# Side-chain swaps in a nanobody against a PAS/PAC sensor hybrid histidine kinase

The target is a PAS/PAC sensor hybrid histidine kinase from Burkholderiaceae, possibly a single domain of it.

Target sequence: MIRALLVDDDVGPLEAIREVFEIHGFQVIVSNNGKSGLNEALQSLPDLVLTDWEMPQLDGVSLCRALRGNPRFGGVPLILISGKSPPPDGHLWDVFFKKPVDIRALEEVIRRLKRRRTD

Starting nanobody, numbered sequentially along the chain: QVQLVESGGGSVQPGGSLRLSCVVSGYTSILKMMGWFRQVPGKGLEWVSGISVRDSTTYYADSVKGRFTISQDNAKNTVYLQMNSLKPEDTAMYYCAAARVVPRLANLFDYWGKGTQVTVSS

Predicted complex (target, then binder):
């Protein structure tokens, strides 16, 4: 079972995103802040993480930094979403989407990231 | 329908400089990211640098940071890679690439040029 962790303190925008991941065969886990998201990542070892940037407890860039620093997550794609422009230090994430997230673009990215895993 | 054409490759001695150009044509309004990748024969593609088209934010691999500068000239539909302080390990085929999202992974780039060779040797 391929697992996606979605981290966002606002549940409403995640519904369409969650559905996209589920249609593409992911088991979806949701966390509502960066600290609980990090704890969940360490426990469940997801195959992909999508996180909002602006969150309480631990923001999404800080979450990406923590995951990048852990070798257990070396091959795990990190998707960052935000209402702001992408952060200048891009090595912390693999794909960025500005809100509102283009669902068609997200679907194509998900298909390509799944293909990468099987190569 | 996007086409990318690289130029500016060549041979230089260690410590030298080259400027690569990538001319972008076709339906360019869909592009969000331009990037440079490089490949040594028998090895995988290595991401080198990228520029977010809309806000001009630049990104660099650690191996080239401080030596390479990516830039764009929207009037000429051209992306540049200024390569300074070149080392023998920079020898590779350099590819310009473009994407409809903001990625760092090669498989997320939609359009690719044919490449231009850079050789750094004494």
């Amino acid at each position: 079972m391929i697992r996606a962790l979605l981290v966002d303190d606002d549940v409403g925008p995640l519904e369409a995103i969650r559905e996209v991941f589920e249609i593409h065969g992911f088991q979806v886990i949701v966390s509502n802040n960066g600290k609980s998201g990090l704890n969940e990542a360490l426990q469940s070892l997801p195959d992909l993480v999508l996180t909002d940037w602006e969150m309480p407890q631990l923001d999404g860039v800080s979450l990406c930094r923590a995951l990048r620093g852990n070798p257990r997550f070396g091959g795990v794609p990190l998707i960052l979403i935000s209402g702001k422009s992408p952060p200048p230090d891009g090595h912390l994430w693999d794909v960025f989407f500005k809100k509102p997230v283009d669902i068609r673009a997200l679907e194509e990215v998900i298909r390509r990231l799944k293909r990468r895993r099987t190569d | 329908q996007v086409q990318l054409v690289e130029s500016g490759g060549g041979s230089v001695q260690p410590g030298g400089s080259l400027r690569l150009s990538c001319v972008v044509s076709g339906y360019t309004s869909i592009l969000k990211m331009m990037g440079w990748f490089r490949q040594v024969p028998g090895k995988g593609l290595e991401w080198v640098s990228g520029i977010s088209v809309r806000d001009s934010t630049t990104y660099y691999a650690d191996s080239v940071k401080g030596r390479f500068t990516i830039s764009q000239d929207n009037a000429k539909n051209t992306v540049y890679l200024q390569m300074n302080s070149l080392k023998p390990e920079d020898t590779a085929m350099y590819y310009c690439a473009a994407a409809r999202v903001v990625p760092r992974l090669a498989n997320l780039f939609d359009y690719w040029g044919k490449g231009t060779q850079v050789t750094v040797s004494s």

All structures and binding outcomes described here are computed, not measured.

## Tyr59Trp, Leu105Glu and Phe109Gln

Assuming the binder acquires Tyr59Trp, Leu105Glu and Phe109Gln, the complex is predicted to be far less stable than with the starting design, the initial reference. In that design, Tyr59 of CDR2 hydrogen-bonds to the backbone of target Pro87 and rests against Pro88, Gly90 and Trp93. In CDR3, Leu105 lies against target Asp94, while Phe109 grazes target Arg112. The variant cannot be placed reliably. A bulkier ring at 59 or a carboxylate beside Asp94 could be responsible, but their effects cannot be separated.

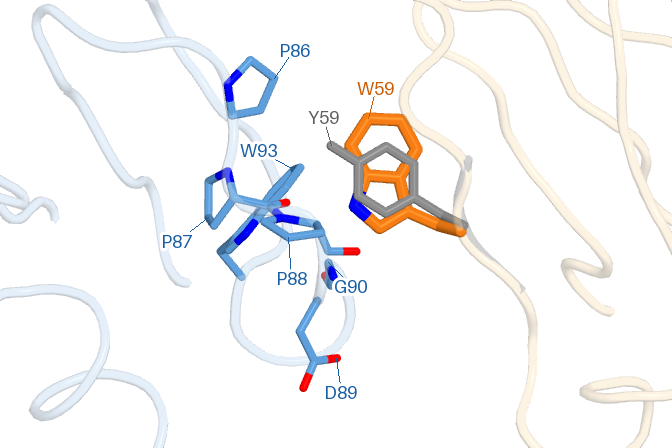
Tyr59Trp overlaid on the reference pose near target Pro87, Pro88, Gly90 and Trp93, with the old side chain gray, the new one orange and target residues blue. Only one of the repeated predictions is pictured each time, with dashes for its possible hydrogen bonds; the text follows the consensus of the predictions, so the two can differ.

## Arg104His

Bearing Arg104His, the binder is predicted to bind more strongly, and this variant becomes the reference. The CDR3 arginine contacts target Gly90 and His91, hydrogen-bonding to their backbones. Histidine keeps the bond to Gly90 and the main-chain pairing with target Asp94, but exchanges His91 for packing against Trp93. A compact ring seems to suit this aromatic neighbour, even though binder Asn107 loses its backbone bond to target Arg112.

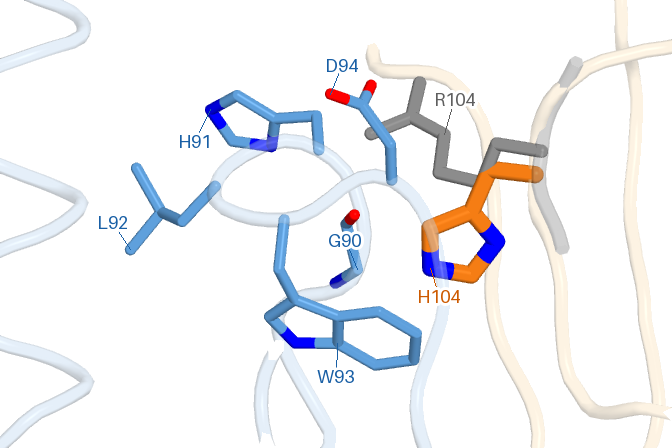
Arg104His beside target Gly90, His91, Trp93 and Asp94.

## Val102Leu

The Val102Leu variant is set against the reference, and its predicted binding is far inferior. Val102 of CDR3 nestles against target Trp93 and Phe96 and pairs backbones with Phe96, on a strand. With leucine, no dependable binding mode emerges. Valine's short, β-branched side chain favors an extended backbone, and leucine may be too long for the space.

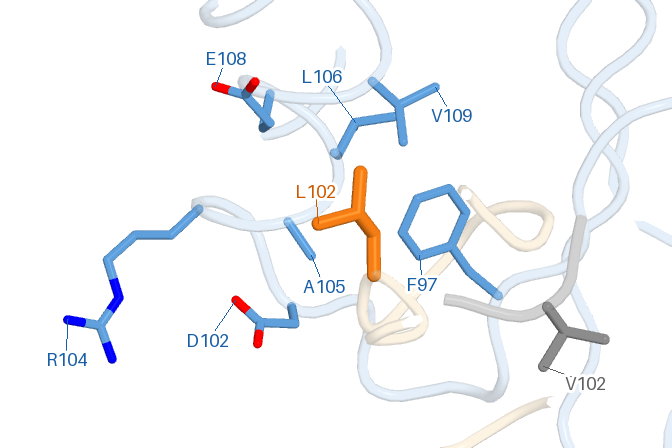
Val102Leu superposed on the reference pose, with target Phe97, Ala105, Leu106 and Val109 drawn.

## Tyr59Phe, Val101Pro and Phe109Leu

With Tyr59Phe, Val101Pro and Phe109Leu, predicted affinity falls sharply, and the binder's position becomes uncertain. Val101 of CDR3 normally covers a hydrophobic patch formed by target Val95, Phe97 and Val109. Proline could distort the backbone next to the strand pairing, although the variant also removes the hydroxyl at 59 and the ring at 109.

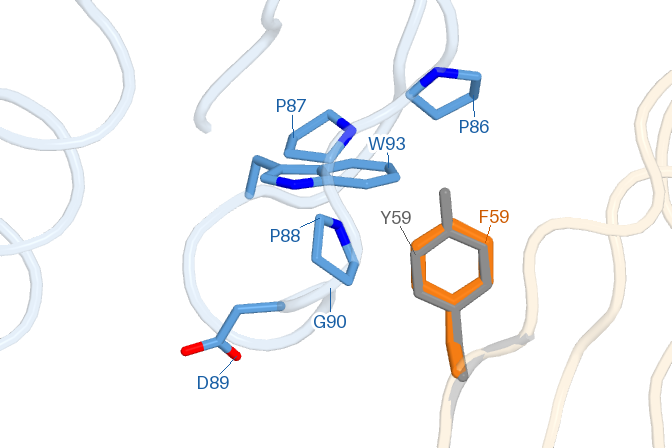
Tyr59Phe overlaid on the reference pose near target Pro87, Pro88, Gly90 and Trp93.

## Tyr59Met

The predicted outcome for Tyr59Met is a wash, so the reference stands. Methionine gives up the hydrogen bond to target Pro87 but still packs against Pro88, Gly90 and Trp93. Meanwhile, binder Thr57 settles against target Pro86, and framework Asp62 contacts and hydrogen-bonds to target His91. Nonpolar packing at 59 may be enough, or these additions may offset the lost bond.

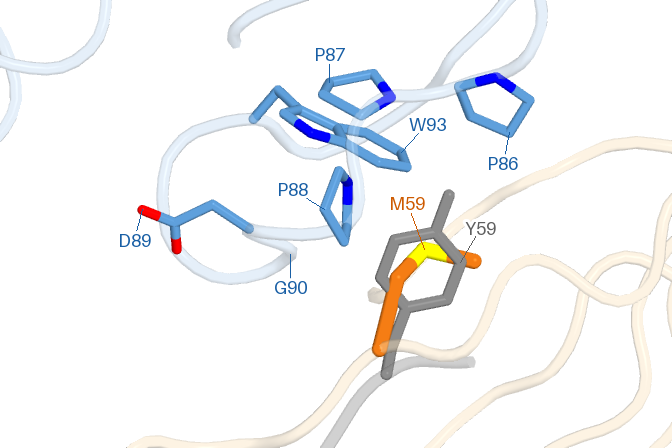
Tyr59Met among target Pro87, Pro88, Gly90 and Trp93.

## Val101Leu, Leu108Gly and Phe109Tyr

The binder is altered by Val101Leu, Leu108Gly and Phe109Tyr, and its modelled grip loosens greatly. No convincing complex results. Leu108 of CDR3 leans on Val109 and Arg112 of a target helix, and glycine removes that side chain altogether. This is a plausible cause, but so is crowding by the longer residue at 101.

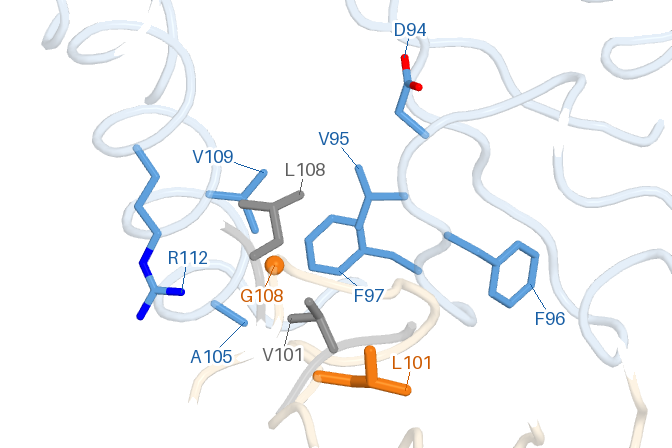
Leu108Gly and Val101Leu on the reference pose, near target Val95, Phe97, Val109 and Arg112.

## Asp110Gly

If the binder acquires Asp110Gly, the complex is expected to be much less stable. Asp110 of CDR3 forms a salt bridge with target Arg112, and the glycine variant finds no well-defined placement. Losing the charge pair probably matters, and added flexibility may also unsettle the loop.

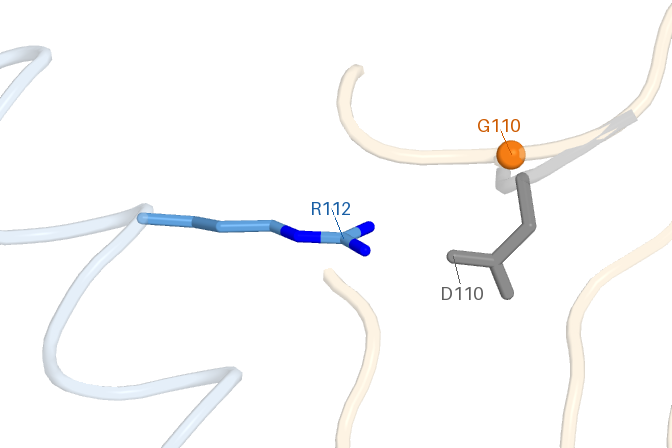
Asp110Gly superposed on the reference pose beside target Arg112.

## Arg54Gln

Carrying Arg54Gln in CDR2, the binder is predicted to bind less strongly. Neither the arginine in the reference nor the glutamine holds a steady contact with the target. Arg54 lies near target Lys98 in the starting design, so removing its positive charge might seem helpful. The contacts do not explain the loss.

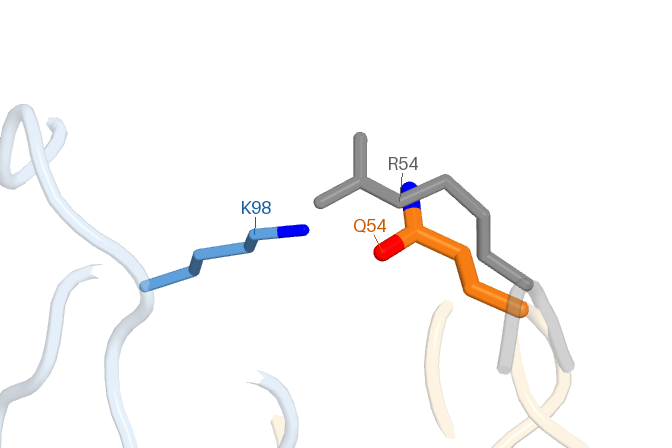
Arg54Gln with target Lys98.

## Leu108Thr

Compared with the reference, the Leu108Thr variant shows far inferior predicted binding and no trustworthy pose. Threonine is shorter and more polar than leucine, and probably cannot cover target Val109 and the aliphatic stem of Arg112 as well.

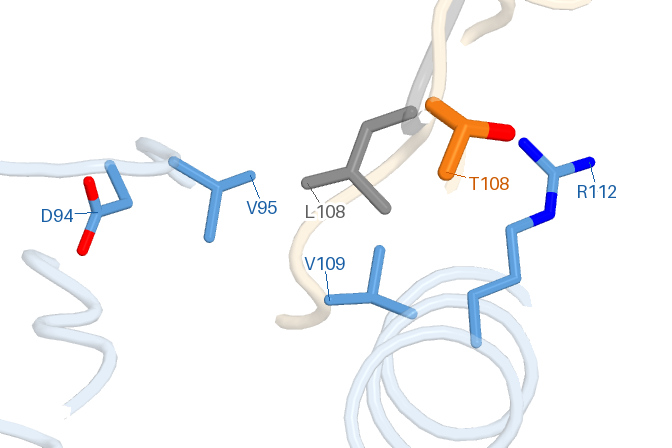
Leu108Thr overlaid on the reference pose near target Val109 and Arg112.

## Pro103Thr

For the Pro103Thr variant, predicted affinity rises greatly, making it the new reference. The CDR3 proline only brushes target Asp94 and Val95, whereas threonine hydrogen-bonds to the Asp94 backbone and packs against Val95. Unlike proline, threonine can donate hydrogen bonds and readily adopts a strand conformation. It likely reinforces the backbone pairing made on either side by binder Val102 and His104.

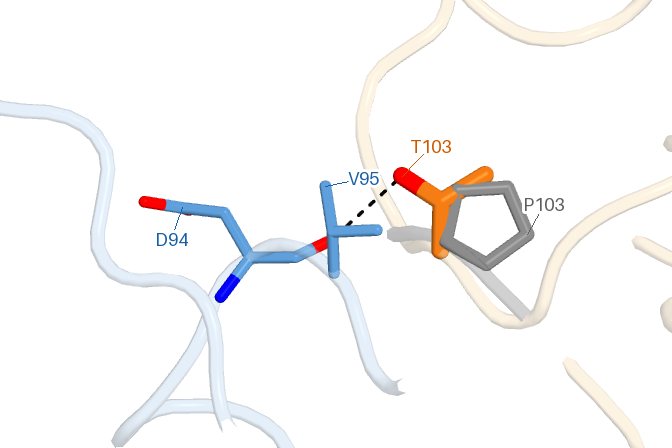
Pro103Thr beside target Asp94 and Val95.

## Tyr59Phe, Leu108Thr and Asp110Glu

The computed outcome for Tyr59Phe, Leu108Thr and Asp110Glu together is a loss. Phe59 keeps its packing and adds target Pro86, but cannot hydrogen-bond to Pro87. Thr108 only skims the helix that leucine packs against. Glu110 loses the salt bridge to target Arg112 and sits near the like-charged target Glu108. Any of these could contribute, and the loss comes despite binder Val101 gaining contact with target Val95 and binder Arg100 no longer sitting close to Arg112.

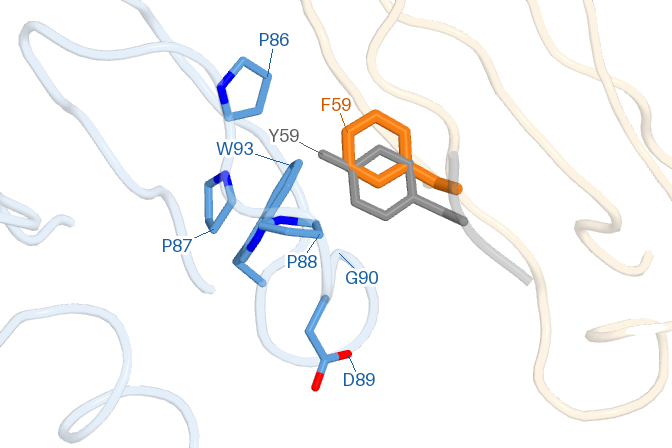
Tyr59Phe among target Pro86, Pro87, Pro88, Gly90 and Trp93.

## Asn107Glu

Altered by Asn107Glu, the binder keeps about the same predicted grip, and the reference is unchanged. The CDR3 asparagine makes only glancing contact with target Arg112 and Arg116. Glutamate packs and forms a salt bridge with Arg116, while its backbone hydrogen-bonds to Arg112. The cost of stripping water from the charges may cancel the benefit.

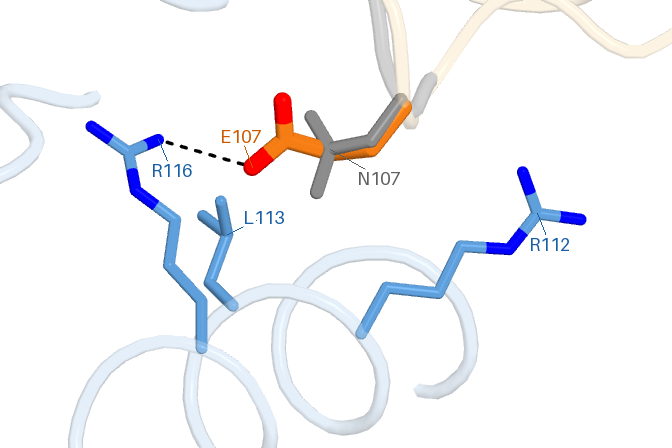
Asn107Glu beside target Arg112 and Arg116.

## Val102Phe, Leu108Phe and Asp110Lys

Given Val102Phe, Leu108Phe and Asp110Lys, the complex is predicted to be far less stable, with no reliable arrangement of the chains. Large rings replace the aliphatic side chains facing target Pro86, Trp93 and Phe96 and the helix at Val109. Lysine also puts a positive charge where aspartate pairs with target Arg112. Both crowding and repulsion are plausible.

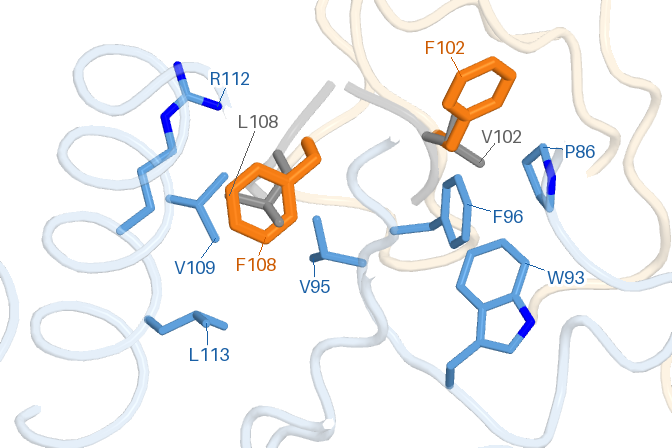
Val102Phe and Leu108Phe with target Trp93, Phe96, Val109 and Arg112.

## Asp55Leu, Tyr59Glu and His104Tyr

Bearing Asp55Leu, Tyr59Glu and His104Tyr, the binder is expected to bind much less strongly. Leu55 in CDR2 still touches target Ser85 and Pro86 but loses aspartate's hydrogen bond to Ser85. Glu59 retains only target Gly90, abandoning Pro87, Pro88 and Trp93. Tyr104 preserves the packing and backbone pairing of histidine but not its bond to Gly90, and binder Thr103 slips off target Val95. The damage may be cumulative across this target loop.

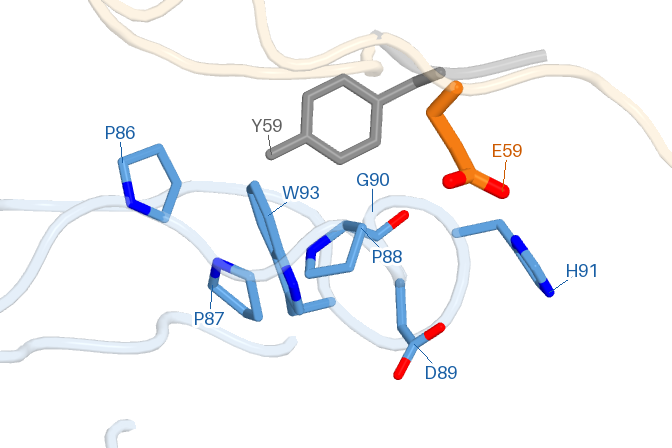
Tyr59Glu with target Pro87, Pro88, Gly90 and Trp93.

## Thr57Ile, Asn107Glu and Phe109Tyr

Set against the reference, the variant with Thr57Ile, Asn107Glu and Phe109Tyr is superior in predicted binding and is carried forward. Thr57 of CDR2 hardly reaches the target's run of prolines, whereas isoleucine packs against Ser85 and Pro86. Glu107 again bridges to target Arg116, and neither residue at 109 makes steady contact. Since Asn107Glu is neutral alone, the added nonpolar packing at 57 is an attractive explanation, but no variant isolates it.

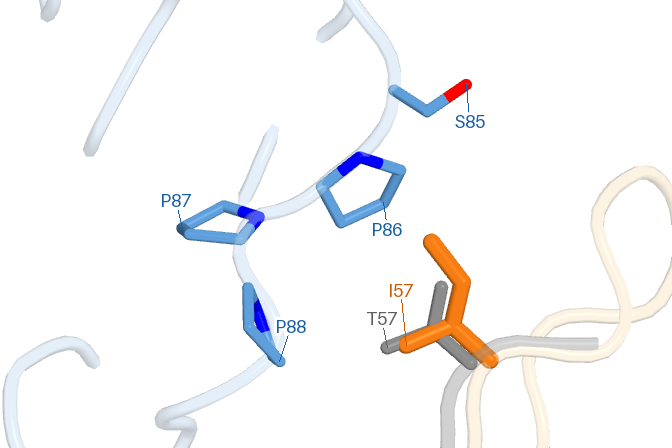
Thr57Ile beside target Ser85, Pro86, Pro87 and Pro88.

## The resulting design and the target's preferences

The best design carries Thr57Ile, Pro103Thr, Arg104His, Asn107Glu and Phe109Tyr. It has a confidently modelled interface and is predicted to bind far better than the starting nanobody.

Final sequence: QVQLVESGGGSVQPGGSLRLSCVVSGYTSILKMMGWFRQVPGKGLEWVSGISVRDSITYYADSVKGRFTISQDNAKNTVYLQMNSLKPEDTAMYYCAAARVVTHLAELYDYWGKGTQVTVSS

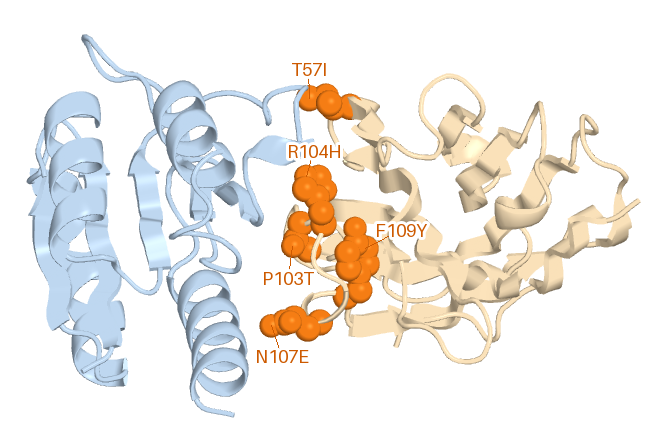
The final complex, with the target pale blue, the binder pale orange and side chains that differ from the start as orange spheres.

Above all, the predictions favor a CDR3 that runs along target residues Asp94 to Phe97. Binder positions 101 and 102 suit valine, 103 suits threonine far better than proline, and 104 prefers histidine to arginine. Against the target helix, the favored residues are leucine at 108 for Val109 and aspartate at 110 for Arg112, while glutamate at 107 is tolerated. On the proline-rich target loop, binder position 59 accepts tyrosine or methionine. Asp55 and Ile57 fit beside it, though neither is tested alone.

The predictions argue against enlarging binder residue 102, shortening 108, removing the acid at 110 or replacing Arg54 with glutamine. Proline at 101 and glutamate at 59 or 105 also warrant caution, although they appear only in combination with other swaps.